This site on the ribosome-associated translation inhibitor RaiA poses a mixed chemical problem: a binder has to cover nonpolar helix and loop surfaces while accommodating an acidic tail, whose charges are costly to remove from water. The binder here is an antibody Fv. Nothing has been tested at the bench, so all structures and effects on binding are model predictions.

Target sequence: MQVQFVSKKHAIPDAVKAFVITKLEKLQKISQSSMQRIEVIVSRAQRKKSSTSEVVVELVADVQHKRVAFKEMGQNLYQSFYRVFEKVESAVARRKKIARPRISRLKKVVEEIEE

Starting design: VH: DVQLQESGPSLVKPSQTLSLTCSVTGDSITSRAWSWIRKFPGNRLEYMGYVLSNGNTAYNPSLKSRISITRDTSKNQYYLDLNSVTTEDTATYYCANAAGRYWGQGTLVTVSA VL: DIVLTQSPATLSVTPGNSVSLSCRASQSVDSFLHWYQQKSHESPRLLIKAATFRMSGIPSRFSGSGSGTDFTLSINSVETEDFGMYFCQQSYSSHRTFGGGTKLEIK

Predicted structure:
């Protein structure tokens, strides 16, 4: 599986890249659909009324000749990736008419990065 | 339960290569990321580098010309090679998984003429 | 390099009292900041992962807070087994670094 990581003013640690690839490989097996031209984009969002930046994660891929995108934000990379994977898991579950895979919980994301 | 154990020489001469082995039981070496960390006299810890489950490595830039971390999946072991050592490389060397949950007991390596 | 500055260097405390240990990063490490304990003649022990997540088996008197550049390890009602060295460590960069440590000792 080939994934292009793009960082815009927020680094993507090597352990996060490895975790993302592993999770996407698991989801591809469950969905029985090939994901191609995968881009993972990490950036910072400036809030107008706050000095606090949020971390934005966008996952873009070709699935069955359609370009799909999942975008979420959070207080840190752990939370933002957790939220993106929640969306991906929900989309897989709906499409395959199965129970949502329970492979992305925030605590589990925290525990599994760098494993 | 995952267990790690360092092995190798306790005394190495300057200019030689320091070679250490970490033996892993309770999990496959390819299922996790694995690291080497050392503690100098005076309680200073240094992260030396790690190997990811996919085989990619990352090294401390100050060591990058001298360090190699490799694996042998048939023996379920991973290794540290540190070239051209000096007395400043005297430390206790630890193997650990990169998440820091599992650690070896540490092995003291002295670099002395 | 991401420099982690721990303060104080030494913290003397009477058992039963509470303490806070500081770790400041030279640049944001997001929440990729972890806390270790190391007692004499032992290997490091991971207490808190990702700034706030207490590891299984770690007593509830330990807690972590902070994000970005400023992080705190709190020990509520210090016990005699808690004395030793405490280190923060960041994994935001592939060049992972430790702080210089705080020695927690009996007053």
């Amino acid at each position: 599986m080939q994934v292009q990581f793009v960082s815009k003013k927020h680094a993507i640690p090597d352990a996060v890249k490895a975790f993302v690839i592993t999770k996407l490989e698991k989801l591809q097996k469950i969905s029985q659909s090939s994901m191609q031209r995968i881009e993972v984009i990490v950036s910072r969002a400036q809030r107008k009324k706050s000095s606090t930046s949020e971390v934005v994660v966008e996952l873009v891929a070709d699935v069955q000749h359609k370009r799909v995108a999942f975008k979420e934000m959070g207080q840190n990379l752990y939370q933002s990736f957790y939220r993106v994977f929640e969306k991906v898991e929900s989309a897989v579950a709906r499409r395959k008419k199965i129970a949502r895979p329970r492979i992305s919980r925030l605590k589990k994301v925290v525990e599994e990065i760098e494993e | 339960d995952v267990q790690l154990q360092e092995s190798g020489p306790s005394l190495v001469k300057p200019s030689q290569t320091l070679s250490l082995t970490c033996s892993v039981t309770g999990d496959s070496i390819t299922s996790r990321a694995w690291s080497w960390i050392r503690k100098f006299p005076g309680n200073r810890l240094e992260y030396m580098g790690y190997v990811l489950s996919n085989g990619n490595t990352a090294y401390n830039p100050s060591l990058k010309s001298r360090i190699s971390i490799t694996r042998d999946t048939s023996k379920n072991q991973y290794y540290l090679d540190l070239n051209s050592v000096t007395t400043e490389d005297t430390a206790t060397y630890y193997c650990a998984n990169a998440a820091g949950r599992y650690w070896g007991q540490g092995t003291l390596v002295t670099v002395s003429a | 390099d991401i420099v982690l500055t721990q303060s104080p260097a030494t913290l003397s405390v009477t058992p039963g009292n509470s303490v806070s240990l500081s770790c400041r990063a030279s640049q944001s490490v997001d929440s990729f900041l972890h806390w270790y304990q190391q007692k004499s003649h032992e290997s490091p022990r991971l207490l808190i992962k990702a700034a706030t997540f207490r590891m299984s088996g770690i007593p509830s008197r330990f807690s972590g807070s902070g994000s970005g550049t400023d992080f705190t390890l709190s020990i509520n009602s210090v016990e005699t087994e808690d004395f030793g060295m405490y280190f923060c460590q960041q994994s935001y960069s592939s060049h992972r670094t430790f702080g210089g440590g705080t020695k927690l000792e009996i007053k």

Numbering runs sequentially along each chain, not by an antibody scheme. Binder residues are marked VH or VL, and unmarked residues belong to RaiA. At the start, VL covers the surface around Pro13, Tyr78 and Val110, while arginines from both chains pair with Glu114 and Glu115.

## Candidate 1: VL R54L

VL Arg54, in CDR-L2, has no persistent contact with RaiA. With leucine in its place, the candidate scores below the starting design and is dropped. VL Leu54 makes a backbone hydrogen bond to Lys107, but VL Ala50 loses its packing against Val110, suggesting that the replacement disturbs how the loop sits.

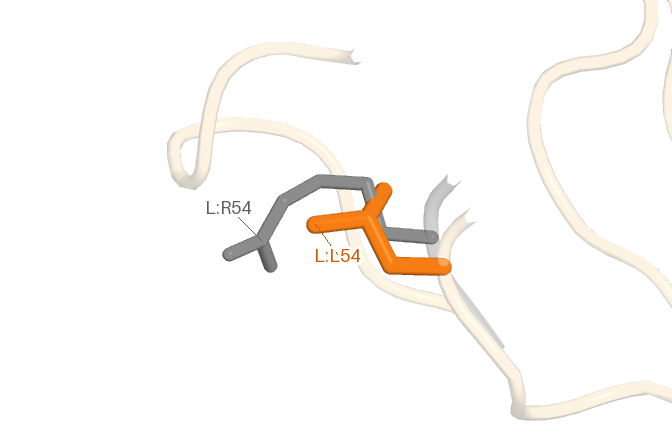
VL R54L, with the old side chain gray and the new one orange; target residues, blue in close-ups, are too distant to appear here. Here and below, any dashes link polar atoms that lie close in one sampled model; a bond that most other predictions lack is treated as absent in the text.

## Candidate 2: VH A99R

VH Ala99, in CDR-H3, lies against Glu114 and Glu115 and shares a main-chain hydrogen bond with Glu114. Arginine here is predicted to diminish binding sharply and is not kept. The model finds no reliable placement for the complex. Although the charge complements the tail, there is probably too little room for so long a side chain.

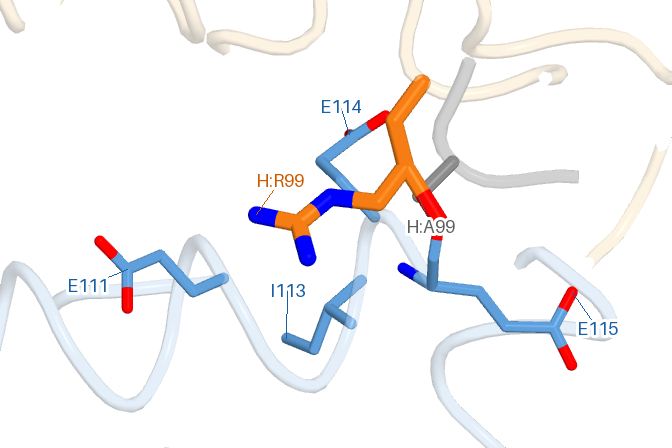
VH A99R beside Glu111, Ile113, Glu114 and Glu115.

## Candidate 3: VL Y92G

VL Tyr92, in CDR-L3, rests on His10 and Ala11, hydrogen bonding to the histidine and to the alanine's backbone. The glycine candidate scores far below the starting design, which stays in place. No dependable binding arrangement emerges. Losing the ring likely removes important packing, and glycine may also loosen the loop.

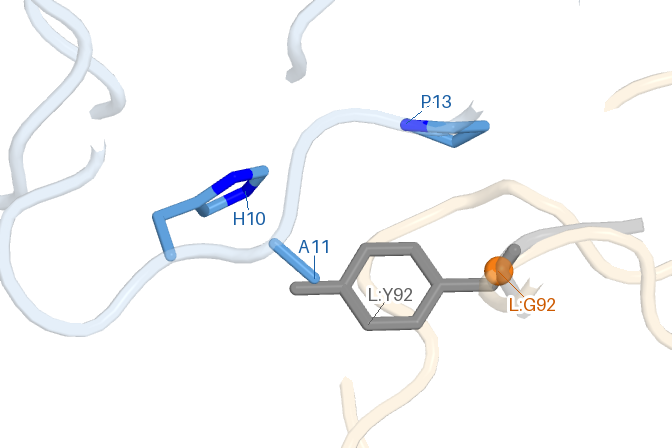
VL Y92G with His10, Ala11 and Pro13.

## Candidate 4: VH A33T and VH S53R

VH Ala33, in CDR-H1, only grazes Glu115, and VH Ser53, in CDR-H2, has no lasting target contact. With threonine and arginine respectively, the Fv is predicted to bind much better, and this becomes the best design so far.

VH Thr33 still just brushes Glu115, while VH Arg53 lightly reaches Ala18, Phe19 and Thr22. Elsewhere, VL Phe53 gains packing against Ile103. These modest changes do not readily explain so large a gain, and neither replacement can be credited alone.

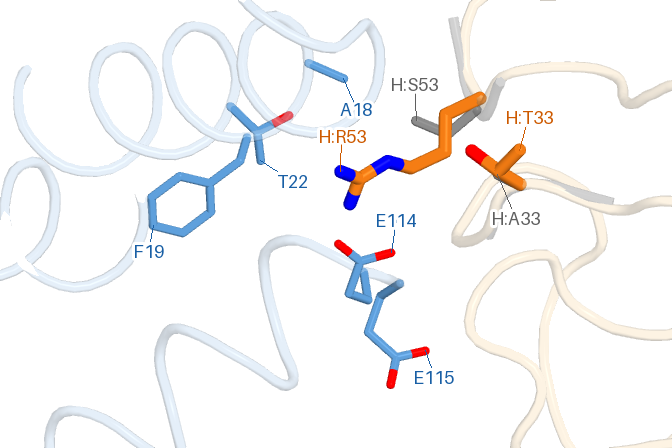
VH A33T and VH S53R with Ala18, Phe19, Thr22, Glu114 and Glu115.

## Candidate 5: VL F32Y

VL Phe32, in CDR-L1, sits among Pro13, Val16, Leu77 and Tyr78. When tyrosine adds a hydroxyl to that ring, the modelled interface deteriorates severely, so phenylalanine stays. The candidate cannot be positioned with confidence. This largely nonpolar pocket probably lacks either the space or a hydrogen-bonding partner for a buried hydroxyl.

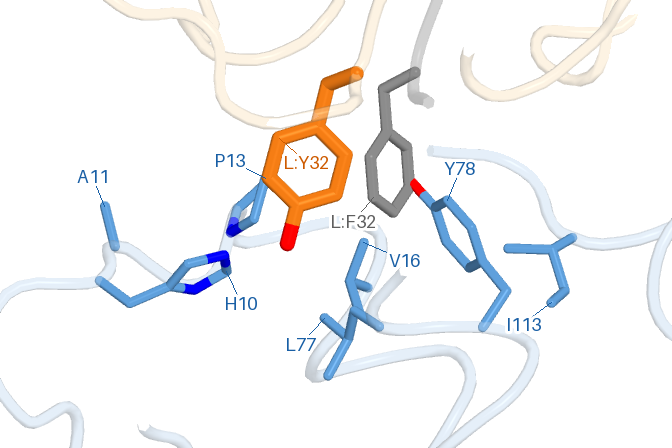
VL F32Y among Pro13, Val16, Leu77, Tyr78 and Ile113.

## Candidate 6: VL Y92F

In the best design so far, VL Tyr92 contacts His10 and Ala11 and hydrogen bonds to the Ala11 backbone. Removing its hydroxyl is predicted to boost binding, and the replacement is carried forward.

VL Phe92 lies against Ala11 and Pro13, and VL Phe32 now also reaches Ile113. The bond to Ala11 disappears, as do hydrogen bonds from VH Tyr50 to Asp14 and from VH Ala99 to Glu114. Better nonpolar packing appears to outweigh those losses.

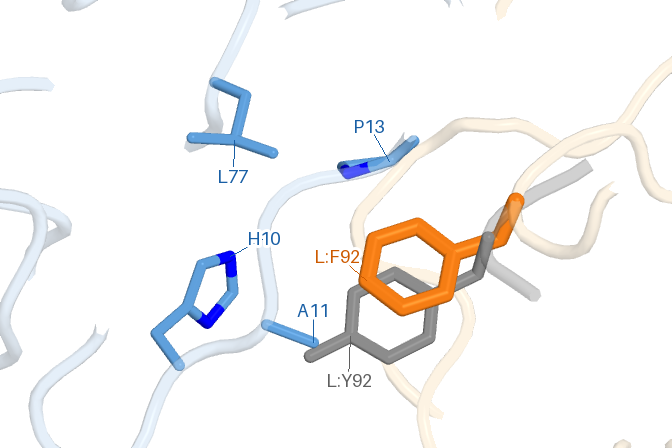
VL Y92F with His10, Ala11, Pro13 and Leu77.

## Candidate 7: VL A50V

The methyl group of VL Ala50, in CDR-L2, fits against Tyr78 and Val110. The valine candidate scores far below the best design so far and is discarded.

VL Val50 retains only Tyr78. Nearby, VL Ser31 loses its hydrogen bond to Asn76 and its contact with Tyr78, and VL Asp30 no longer packs against Leu77. The branched side chain may wedge CDR-L1 away from the target, a cost that added VH contacts with Thr22 and Glu115 do not offset.

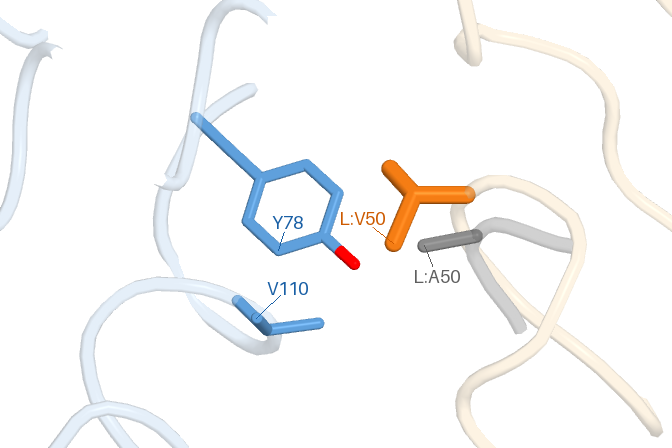
VL A50V beside Tyr78 and Val110.

## Candidate 8: VL D30G and VL S91N

VL Asp30, in CDR-L1, nestles against His10, Asn76 and Leu77, hydrogen bonding to His10 and the Leu77 backbone. VL Ser91, in CDR-L3, hydrogen bonds to Glu114. With glycine and asparagine substituted, the Fv is predicted to bind far worse, and neither is kept. Its placement on RaiA is uncertain. Lost aspartate contacts, crowding near Glu114, or both could be responsible.

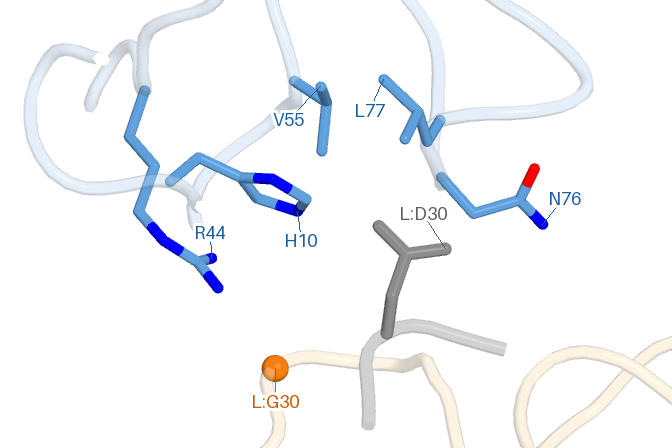
VL D30G with His10, Arg44, Val55, Asn76 and Leu77.

## Candidate 9: VL R54K

VL Arg54 now makes glancing contact with Lys107. The lysine candidate scores about level with the best design so far, so arginine remains. VL Lys54 meets Lys107 just as lightly. Set beside the leucine result, this suggests that a long, positively charged side chain suits this peripheral position, with little preference between the two.

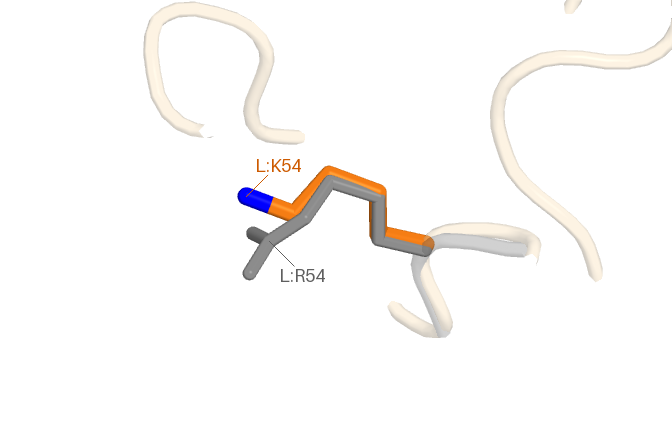
VL R54K, with no target residue near enough to draw.

## Candidate 10: VL K49N and VL F92Y

The framework residue VL Lys49 leans on Glu114, and VL Phe92 covers Ala11 and Pro13. With asparagine at the first position and tyrosine restored at the second, the modelled interface deteriorates, and the pair is dropped.

VL Asn49 still contacts Glu114. VL Tyr92 recovers its bond to the Ala11 backbone, and VH Tyr50 its bond to Asp14, but VL Phe32 loses Ile113 and VL Ser91 loses its bond to Glu114. Reversing candidate 6 plausibly contributes, leaving the effect of asparagine unresolved.

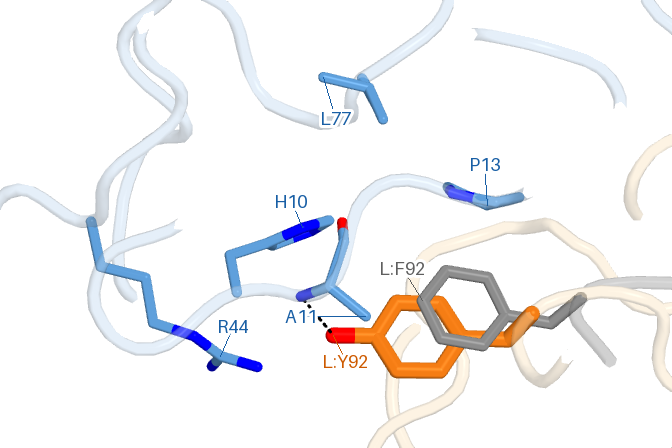
VL F92Y with His10, Ala11, Pro13, Arg44 and Leu77.

## Candidate 11: VL D30E

VL Asp30 links His10 with Asn76 and Leu77, and glutamate offers the same charge on a side chain one carbon longer. The replacement is predicted to diminish binding greatly and is not adopted.

VL Glu30 keeps the hydrogen bonds and adds a salt bridge to Arg44, but stops packing against Asn76 and Leu77. Despite some gains elsewhere, VL Phe32 loses Ile113 and VL Ala50 loses Val110. A close fit seems to matter more here than an extra charge pair.

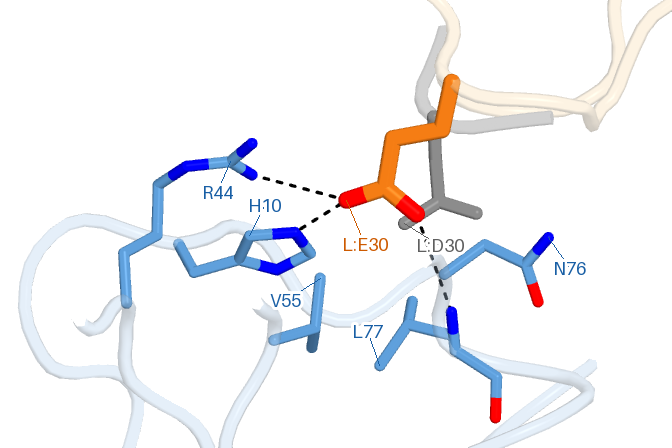
VL D30E among His10, Arg44, Val55, Asn76 and Leu77.

## Candidate 12: VL D30N and VL F32L

These replacements neutralize VL Asp30, next to His10, Asn76 and Leu77, and remove the ring of VL Phe32 from among Pro13, Val16, Leu77, Tyr78 and Ile113. The candidate scores far below the best design so far and is set aside. The model yields no trustworthy complex. Leucine may underfill the pocket and asparagine may alter hydrogen bonding, but their effects cannot be separated.

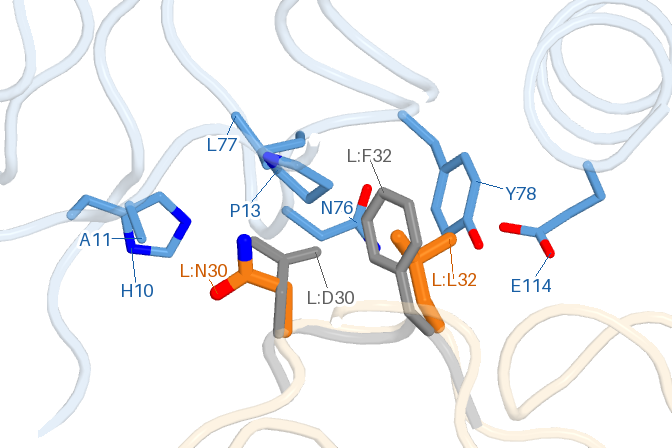
VL D30N and VL F32L laid onto the earlier design's pose, near His10, Pro13, Asn76, Leu77 and Tyr78.

## Candidate 13: VH A98R

VH Ala98, in CDR-H3, has only marginal contact with Glu114. With arginine here the modelled interface improves, giving a new best design so far.

VH Arg98 hydrogen bonds to the Glu115 backbone, and VH Ala99 gains packing against that residue. VL Lys49 shifts from Glu114 to Val110, and VL Ser94 gains a hydrogen bond to Asp14. Unlike its neighbour in candidate 2, this position apparently has room for a long, positive side chain beside the acidic tail.

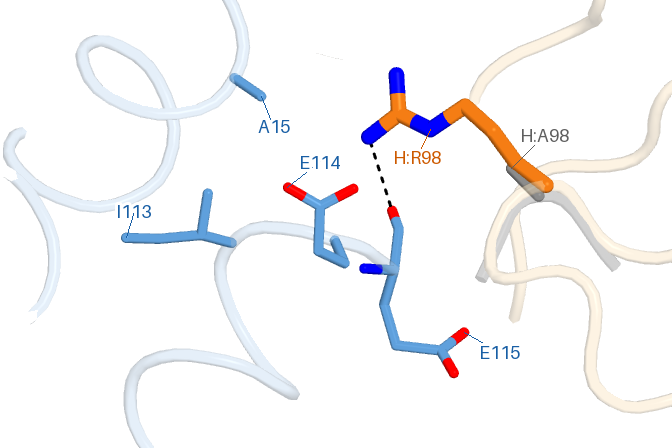
VH A98R with Ala15, Ile113, Glu114 and Glu115.

## Candidate 14: VH R53Y

At this stage VH Arg53 merely skims Glu115. With tyrosine, the Fv is predicted to bind about as well, and arginine is retained. VH Tyr53 brushes Thr22, and the bond from VL Ser94 to Asp14 is lost. Arginine's charge therefore seems dispensable at this position in the current design.

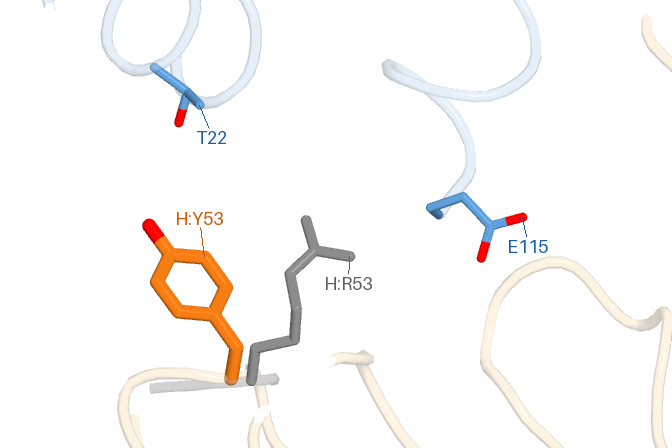
VH R53Y with Thr22 and Glu115.

## Candidate 15: VH N97D and VL F92V

VH Asn97, in CDR-H3, lies just within reach of Glu115, while VL Phe92 covers His10, Ala11 and Pro13. Changing them to aspartate and valine is predicted to diminish binding, so both are dropped.

VH Asp97 has no consistent contact, and VL Val92 scarcely reaches Pro13. Glu115 gains a salt bridge with VH Arg53 but loses one with VH Arg32, along with its backbone hydrogen bond to VH Thr33 and its packing with VH Ala99. Repulsion near the tail and loss of the ring may each contribute.

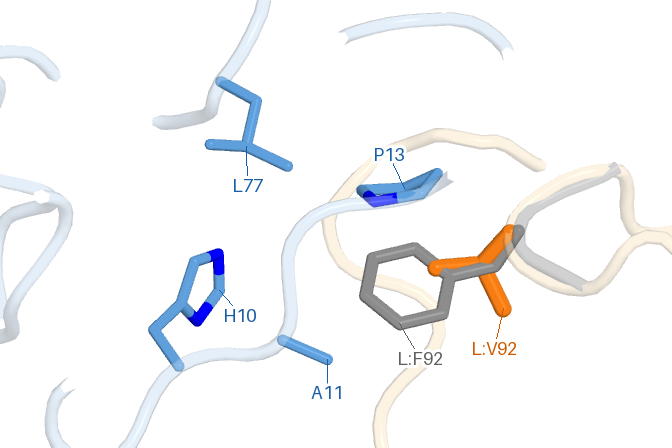
VL F92V with His10, Ala11, Pro13 and Leu77.

## The final design

The overall best is candidate 13, which carries VH A33T, VH S53R, VH A98R and VL Y92F. It scores far above the starting design, and its interface is predicted with confidence.

Final sequences: VH: DVQLQESGPSLVKPSQTLSLTCSVTGDSITSRTWSWIRKFPGNRLEYMGYVLRNGNTAYNPSLKSRISITRDTSKNQYYLDLNSVTTEDTATYYCANRAGRYWGQGTLVTVSA VL: DIVLTQSPATLSVTPGNSVSLSCRASQSVDSFLHWYQQKSHESPRLLIKAATFRMSGIPSRFSGSGSGTDFTLSINSVETEDFGMYFCQQSFSSHRTFGGGTKLEIK

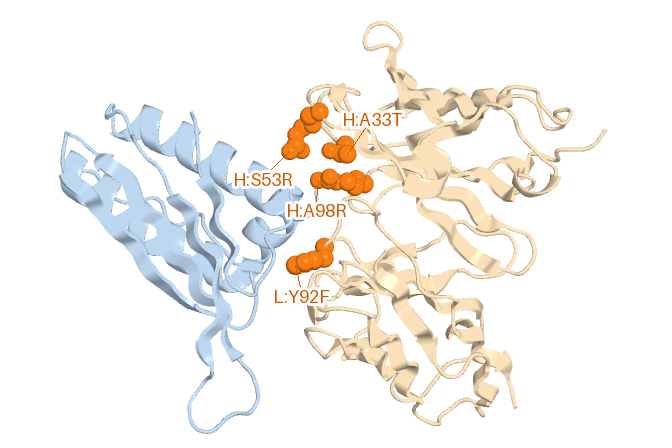
The whole final complex, with RaiA pale blue, the Fv pale orange and side chains that differ from the start as orange spheres.

## What RaiA wants from a binder

The predictions favor a closely fitted VL core. VL Phe32 fills the pocket formed by Pro13, Val16, Leu77, Tyr78 and Ile113, and VL Phe92 covers His10, Ala11 and Pro13. Phenylalanine is preferred to tyrosine at both. Around them, short side chains are favored at VL Asp30 and VL Ala50. VL Ser31 bonds to Asn76 and VL Phe53 lies along Leu106, Lys107 and Val110, though neither is varied here.

At the acidic tail, the predictions favor positive charges and hydrogen-bond donors. VL His34, VL Ser91 and VL Arg96 hold Glu114, while VH Arg32, VH Thr33 and VH Arg98 hold Glu115, with the small VH Ala99 packed alongside.

The models argue against extra bulk at VH 99, VL 30 or VL 50, a hydroxyl at VL 32, loss of the ring at VL 92, and leucine at VL 54. On this surface, a new hydrogen bond or salt bridge is not expected to make up for disturbed core packing.